The target was an alkaline-shock protein from Erysipelotrichaceae.

Target sequence: MAQEYIAMNTKEKGLVALSTEVFSSIAAVCVEEDQAVELADKKAFKNAIQSKVVNDRLHIIVNVKVKYNSNVPDVASNLQRKIYENIKHMCDIEPEEIDIRVIGFDFKE

Starting nanobody (VHH), numbered sequentially along the chain: DVQLQASGGGSVQAGGSLRLSCVASQNASSSLLAGWYRQVPGSQRERVALIVRDITNYAGSVEGRFTISRDNAKNSIYLQMNNLKPEDSAVYYCRAVGRRDYWGQGTQVTVSS

Co-folded model of the target and the binder:
């Protein structure tokens, strides 16, 4: 997937471009560690997670399926918090937005 | 509980190499978010290297000289340090982040000129 760049600000775009795969990977790990969710595309997490820079701020979209008997708002909120905390702790960057999109339910045990 | 044990530090002359190891007492996470940090007394702990899956990231001061790697079968994370400089002298801490944030106890690296 092509990444968005601002050519005239190569320092900031270089940092974001270098870091976008890291942010997506951190989010993917957070989903994999959460027993109530799974990525929408387990084979290629890059299809389920998008990290973008908007106005020099980090935005992350995570597409997930939620276990059918779960409290969806609580699961989404907890996952959002965990992704935020891990990125802040590991990368010293505070994401502007982490959008957890529930695209379906998983009935597997 | 997970325990991280860092080892491999020691004394070396400038230009030398060291390899740090960090072993988890049990599988803290099958998808470890891991890194190496260093601290000189009186200073804040600074990030040296990160590894998430197969993606790595380095502090500018060590890029090209240090390599982070992972062996999931051994629950181990490594830091290969080449072309060491006196400025690299510090206590090196490994870190793993999963359900909880885990730190090793540190291993001293001393580089003499």
């Amino acid at each position: 997937m092509a990444q968005e760049y601002i050519a005239m600000n190569t320092k900031e775009k270089g940092l974001v471009a270098l870091s976008t795969e890291v942010f997506s990977s951190i989010a993917a790990v957070c989903v994999e560690e959460d027993q109530a969710v799974e990525l929408a595309d387990k084979k290629a997490f890059k299809n389920a997670i998008q990290s973008k820079v908007v106005n020099d701020r980090l935005h992350i979209i995570v597409n997930v399926k939620v276990k059918y008997n779960s409290n969806v708002p609580d699961v989404a909120s907890n996952l959002q918090r965990k992704i935020y905390e891990n990125i802040k702790h590991m990368c010293d960057i505070e994401p502007e937005e982490i959008d957890i999109r529930v695209i379906g339910f998983d009935f597997k045990e | 509980d997970v325990q991280l044990q860092a080892s491999g530090g020691g004394s070396v002359q400038a230009g030398g190499s060291l390899r740090l190891s960090c072993v988890a007492s049990q599988n803290a996470s099958s998808s470890l978010l891991a890194g190496w940090y260093r601290q000189v007394p009186g200073s804040q702990r600074e990030r040296v290297a990160l590894i998430v899956r197969d993606i790595t990231n380095y502090a500018g001061s060590v890029e090209g000289r240090f390599t982070i790697s992972r062996d999931n079968a051994k629950n181990s994370i490594y830091l290969q340090m080449n072309n060491l400089k006196p400025e690299d002298s510090a206590v090196y801490y490994c870190r793993a982040v999963g359900r909880r944030d885990y730190w090793g106890q540190g291993t001293q690296v001393t580089v003499s000129s």

All structures and binding outcomes here are in silico predictions, not measurements.

The first variant, p.Ala34Asp in the binder's CDR1, was predicted to bind worse than the starting design. It replaced a methyl group with a negatively charged side chain. Neither sequence could be placed on the target with confidence, so no contact could explain the difference. The starting design remained the incumbent, the best so far.

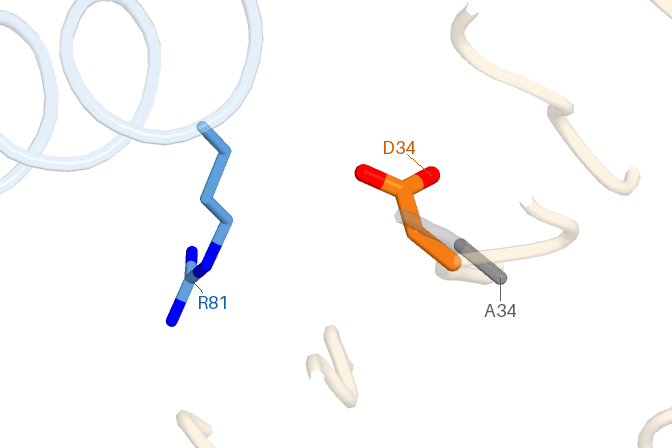
p.Ala34Asp and target Arg81, with the old binder laid onto the new pose; in close-ups the old side chain is gray, the new one orange and target residues blue. Throughout, dashed lines are the polar contacts of just the one model drawn; only those that persist from model to model count as bonds in the text.

With p.Arg53Asn + p.Ile55Phe, both in CDR2, predicted affinity decreased. One edit removed a positive charge, and the other exchanged a branched aliphatic side chain for an aromatic ring. The binding mode was still unresolved, and the effects of the two edits could not be separated. Neither was kept.

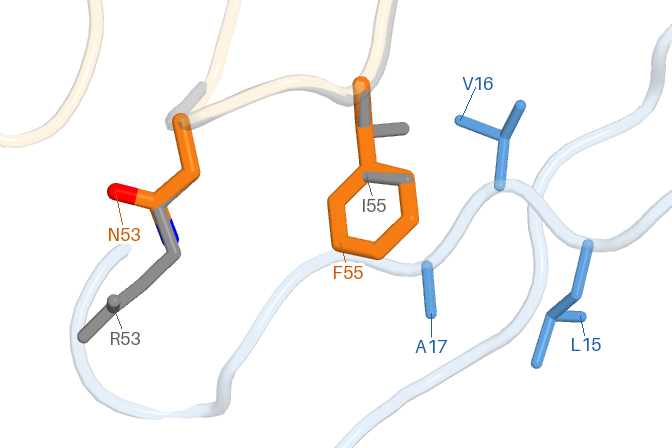
p.Arg53Asn + p.Ile55Phe with target Leu15, Val16 and Ala17, the old binder laid onto the new pose.

The CDR3 edit p.Val97Leu was predicted to improve binding. Where the valine design had no reliable placement, the variant settled against the target, with binder Leu97 resting on the helical target residues Asn86 and Met90. Leucine is one carbon longer than valine and branches farther from the backbone, which plausibly let it reach the nonpolar methionine side chain. This variant became the incumbent.

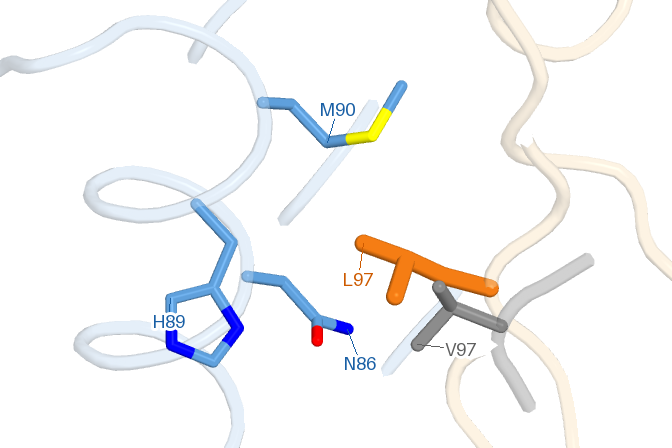
p.Val97Leu with target Asn86, His89 and Met90.

Predicted affinity increased with p.Leu32Arg in CDR1. Binder Leu32 had lain against target Val29. The arginine preserved that contact and added a salt bridge to target Glu32, on the same helix. Arginine seemed suited to this spot because its hydrocarbon stem can cover a nonpolar residue while its charged tip reaches an acid. Elsewhere, binder Arg53 gained contacts with target Val29 and Phe45, while binder Leu50 lost its packing against target Met90. The edit was carried forward.

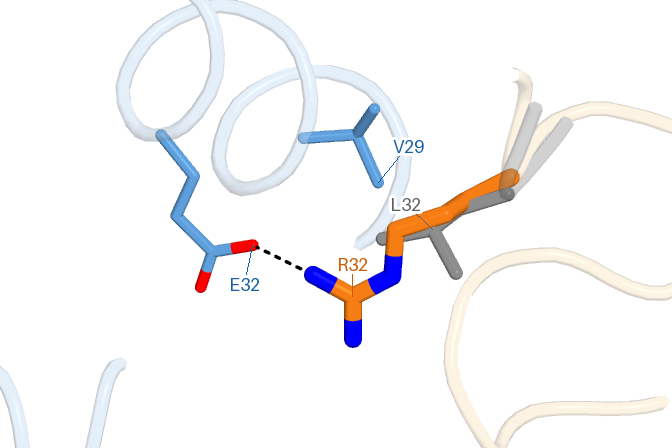
p.Leu32Arg with target Val29 and Glu32.

The variant p.Asn57Glu, in CDR2, was predicted to bind worse than the incumbent. Both side chains lay against target Leu18 and Val22. Binder Arg47 picked up a contact with target Cys91, but binder Ile55 lost one with target Ser25. A carboxylate is costly to shield from water, so it may have been less comfortable than a neutral amide beside two hydrophobic residues. Asn57 stayed.

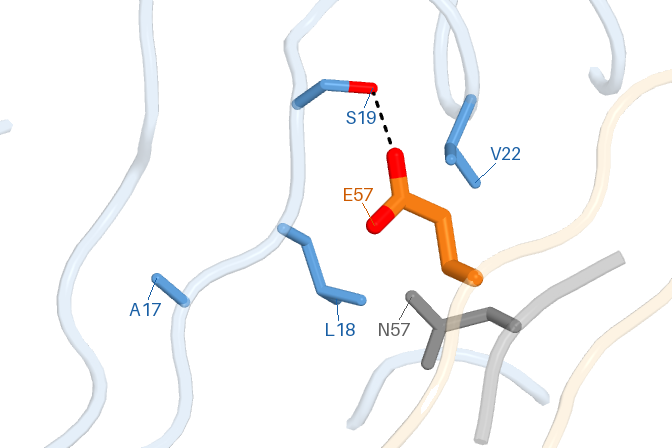
p.Asn57Glu with target Ala17, Leu18, Ser19 and Val22.

For p.Arg53Leu, also in CDR2, predicted affinity was lower. Binder Arg53 had packed against target Val29 and Phe45 and formed a salt bridge with target Glu32. Leucine held both hydrophobic contacts and added target Ser25, but it could not pair with the glutamate. The extra packing apparently did not make up for the lost charge pair, and the edit was dropped.

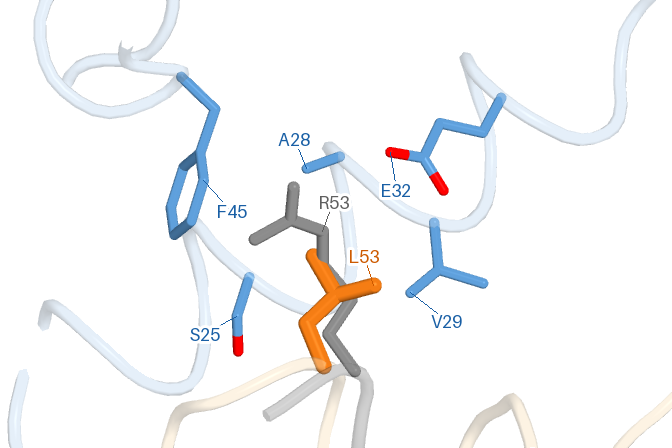
p.Arg53Leu with target Ser25, Ala28, Val29, Glu32 and Phe45.

The CDR2 edit p.Leu50Ile was predicted to impair binding. Binder Leu50 had only grazed target Leu18, Val22, Met90 and Cys91. Isoleucine made firmer contact with Met90, while binder Asn57 lost its hold on target Val22. Moving the branch closer to the backbone may have disturbed the neighboring fit, so that a contact gained in one place was paid for in another. The incumbent was unchanged.

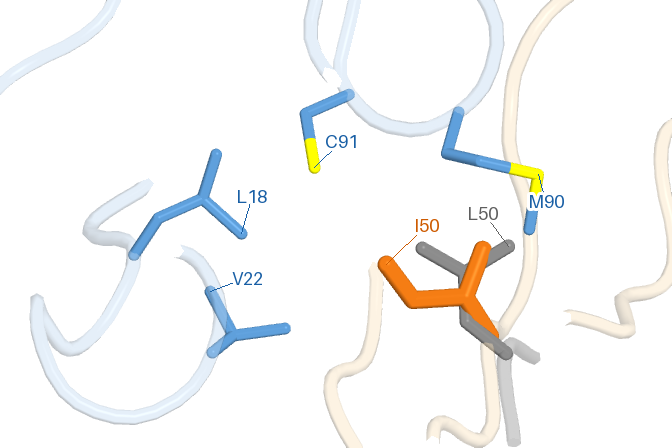
p.Leu50Ile with target Leu18, Val22, Met90 and Cys91.

With p.Ile55Pro in CDR2, predicted affinity decreased sharply. Binder Ile55 had covered target Glu21, Val22 and Ser25 along one helix, whereas the proline variant had no dependable pose. Proline restricts the backbone and lacks an amide hydrogen, so it may have reshaped the loop as well as removing a branched side chain from the interface. It was discarded.

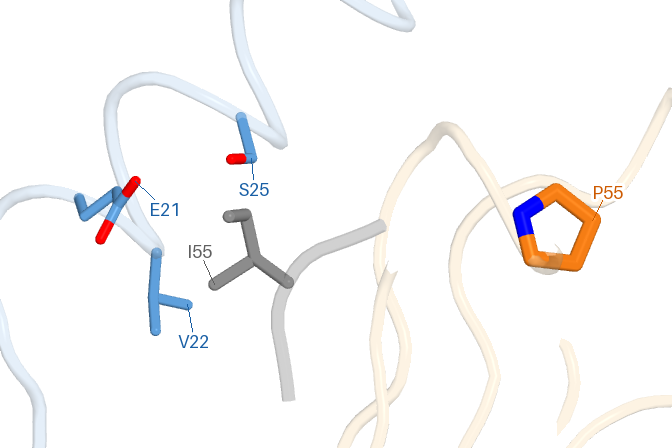
p.Ile55Pro with target Glu21, Val22 and Ser25, the variant laid onto the earlier design's pose.

The variant p.Arg53Tyr was predicted to bind far worse. Like the arginine, the tyrosine touched target Val29 and Phe45, and it also reached target Ser25 and Ala28. However, the salt bridge to target Glu32 gave way to a hydrogen bond. Three other binder residues also lost contacts: Arg32 with target Val29, Ile55 with target Ser25 and Asn57 with target Val22. The rigid ring may have displaced its neighbors from the helix. Together with the leucine result, this suggested that position 53 needed a positive charge more than additional packing. Arg53 was retained.

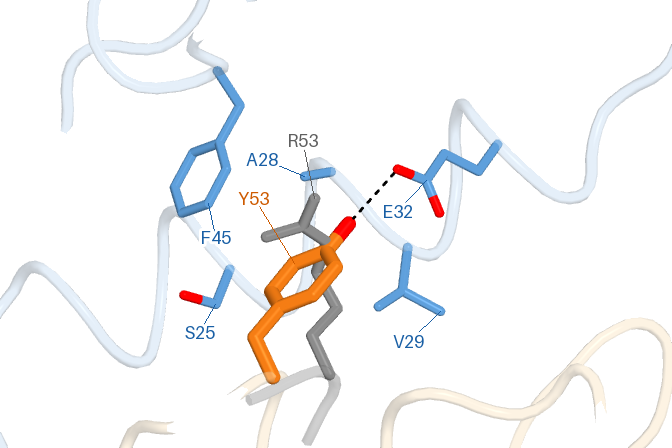
p.Arg53Tyr with target Ser25, Ala28, Val29, Glu32 and Phe45.

Predicted affinity was much lower for p.Leu33Thr + p.Val52Thr, in CDR1 and CDR2 respectively. In the incumbent, binder Leu33 spanned target Ile26, Val29, Asn86 and Met90, and binder Val52 sat against target Ser25 and Ile26. With the two threonines, the binder could no longer be positioned reliably. Placing hydroxyl groups on this largely nonpolar surface was probably unfavorable, and the edit at 33 also shortened the side chain. The loss could not be assigned to either edit alone, and both were rejected.

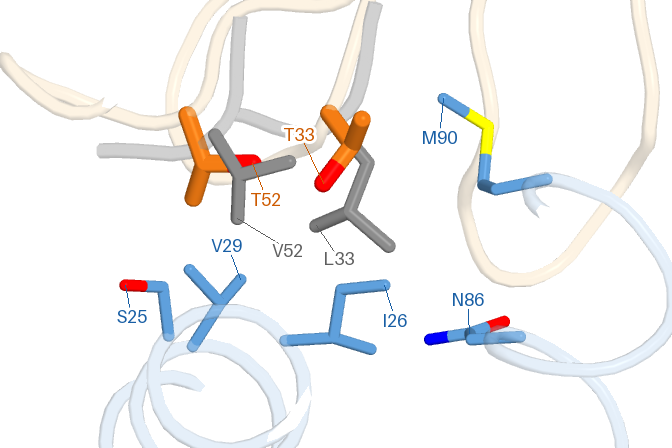
p.Leu33Thr + p.Val52Thr with target Ser25, Ile26, Val29, Asn86 and Met90, the variant laid onto the earlier design's pose.

The CDR2 pair p.Val52Ile + p.Ile55Val was predicted to bind better. Neither position changed partners: binder residue 52 still met target Ser25 and Ile26, and residue 55 still met target Glu21, Val22 and Ser25. Both remained hydrophobic and beta-branched, with one gaining a carbon and the other losing one. That redistribution may have fitted the helix more snugly, although the contacts did not show why, or which edit mattered. The double variant became the incumbent.

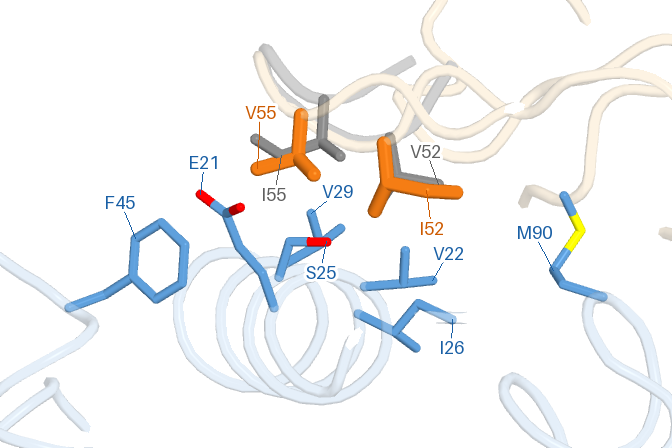
p.Val52Ile + p.Ile55Val with target Glu21, Val22, Ser25, Ile26, Val29, Phe45 and Met90.

Combining p.Arg32Lys + p.Asn57Glu, in CDR1 and CDR2, was predicted to impair binding. The lysine reproduced the arginine's packing on target Val29 and its salt bridge to target Glu32. In this incumbent, binder Asn57 hydrogen-bonded to the backbone of target Ala17, on a strand. Glutamate bonded to target Ser19 instead, while staying against Leu18 and Val22. Binder Leu33 also lost contact with target Ile26, and binder Arg53 with target Phe45. Since Glu57 had already been unfavorable alone, the result said little about lysine itself. Neither edit was adopted.

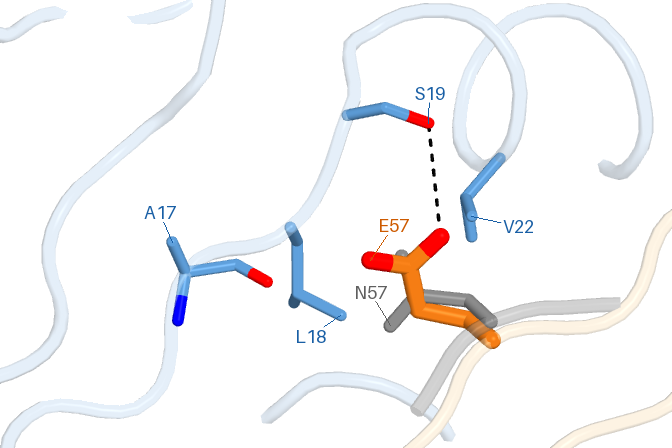
p.Asn57Glu with target Ala17, Leu18, Ser19 and Val22.

For p.Leu50Pro + p.Arg95Asn, in CDR2 and CDR3, predicted affinity decreased steeply. Binder Leu50 had made only glancing contacts, but binder Arg95 had lain along target His89 and Met90 and hydrogen-bonded to the His89 backbone. The variant yielded no convincing pose. Asparagine was probably too short to stand in for arginine, and proline could have distorted the start of CDR2. Either could have accounted for the result, and the incumbent stood.

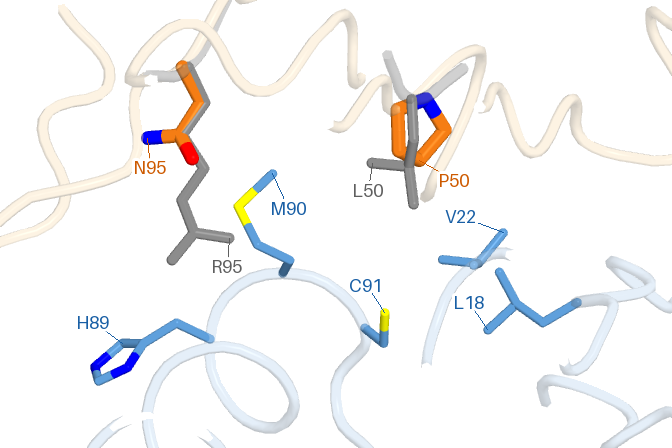
p.Leu50Pro + p.Arg95Asn with target Leu18, Val22, His89, Met90 and Cys91, the variant laid onto the earlier design's pose.

The variant p.Ala34Val + p.Leu97Phe enlarged one residue in CDR1 and one in CDR3, and its predicted affinity was lower. Binder residue 34 only brushed target Met90, whether alanine or valine. Phe97 met the same target residues as Leu97 now did: Asn86, His89 and Met90. The added bulk thus found no new partners, but the contacts did not explain the decline or point to one edit. Both were set aside.

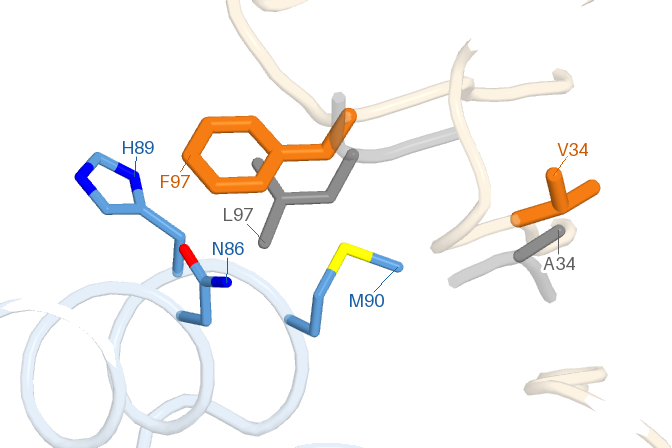
p.Ala34Val + p.Leu97Phe with target Asn86, His89 and Met90.

With p.Ser31Leu + p.Asp101Glu, in CDR1 and CDR3, predicted affinity was essentially unchanged. Neither binder position had a lasting contact with the target before or after, which was consistent with their tolerance of change. Binder Leu33 lost its contact with target Met90 without an evident cost. With no gain predicted, the incumbent was kept.

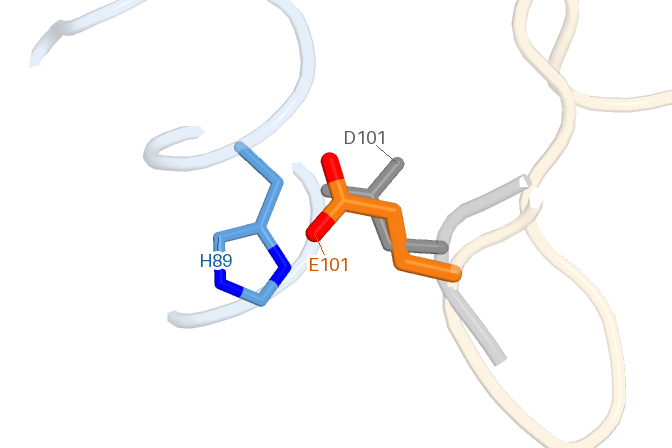
p.Asp101Glu with target His89.

The CDR3 edit p.Leu97Trp was predicted to impair binding severely. Tryptophan retained the leucine's contacts with target Asn86, His89 and Met90 and added a hydrogen bond to Asn86. Meanwhile, the binder's framework residue Arg47 lost its hydrogen bond to the backbone of target Cys91. The large indole may have shifted the binder against this helix. Across the variants at position 97, leucine appeared to offer more reach than valine without the bulk of a ring, and it stayed.

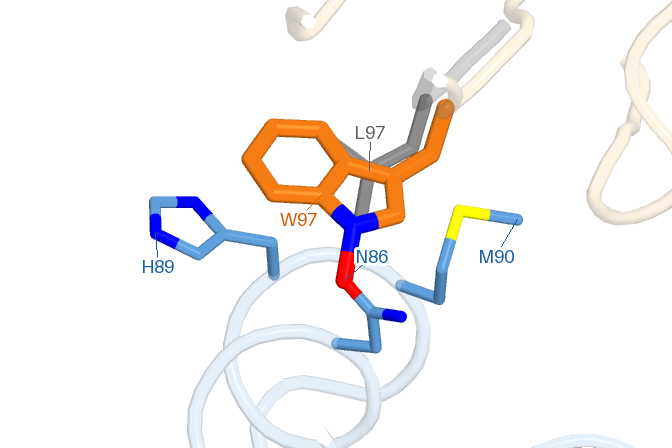
p.Leu97Trp with target Asn86, His89 and Met90.

Predicted affinity was far lower with p.Leu33Ala in CDR1. Binder Leu33 had bridged two helical stretches of the target, touching Ile26 and Val29 on one and Asn86 and Met90 on the other. Alanine reached only Met90, and a new contact between binder Arg53 and target Ser25 did not compensate. The truncation probably left a gap in the hydrophobic center of the interface. This single edit isolated the importance of Leu33, which the paired threonines had not done, and the leucine was kept.

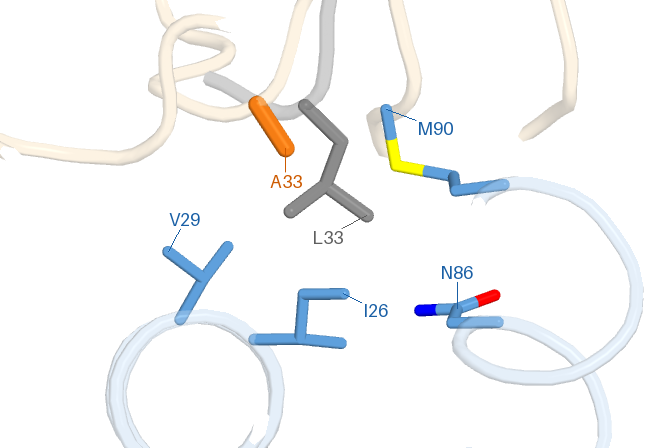
p.Leu33Ala with target Ile26, Val29, Asn86 and Met90.

The variant p.Arg32Val, in CDR1, was predicted to bind worse. Valine still touched target Val29 but could not form the salt bridge to target Glu32, and binder Arg53 lost its packing against target Val29 and Phase-neighboring Phe45. Those two Arg53 contacts had also been absent with leucine at position 32. Binder Arg32 therefore seemed both to supply a charge pair and to help seat the other arginine. The edit was not kept.

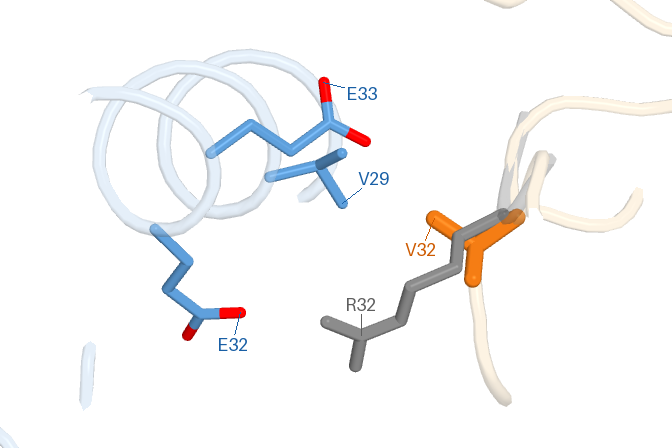
p.Arg32Val with target Val29, Glu32 and Glu33.

The best design overall carried p.Leu32Arg + p.Val52Ile + p.Ile55Val + p.Val97Leu. It was predicted to bind far better than the starting nanobody, with a moderately confident modelled interface.

Final sequence: DVQLQASGGGSVQAGGSLRLSCVASQNASSSRLAGWYRQVPGSQRERVALIIRDVTNYAGSVEGRFTISRDNAKNSIYLQMNNLKPEDSAVYYCRALGRRDYWGQGTQVTVSS

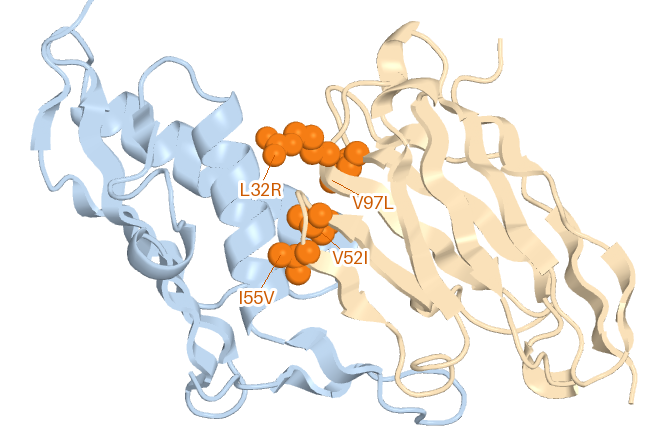
The whole final complex, with the target pale blue, the binder pale orange and side chains that differ from the start as orange spheres.

Against this target, the predictions favored medium-sized aliphatic side chains on the helical surface. Binder Leu33 spanned target Ile26, Val29, Asn86 and Met90, while binder Leu97 covered target Asn86, His89 and Met90. Binder Ile52 and Val55, favored as a pair, lined the target helix from Glu21 to Ile26. Beside this patch, the predictions favored arginine at binder positions 32 and 53, each packing against target Val29 and pairing with target Glu32.

Hydrogen bonds to the target backbone completed the modelled interface. They ran from binder Asn57 to target Ala17, from binder Arg95 to target His89, and from the binder's framework residues Tyr37 and Arg47 to target Met90 and Cys91 respectively. The two framework positions were never varied, and Arg95 changed only in a pair, so their individual importance remained uncertain.

The predictions argued against shrinking binder Leu33, removing the positive charge at 32 or 53, and placing glutamate at 57, isoleucine at 50, proline at 55, tyrosine at 53 or tryptophan at 97. Threonines at 33 and 52 were disfavored together. A side chain that gained contacts of its own often lowered predicted affinity when other binder residues lost theirs.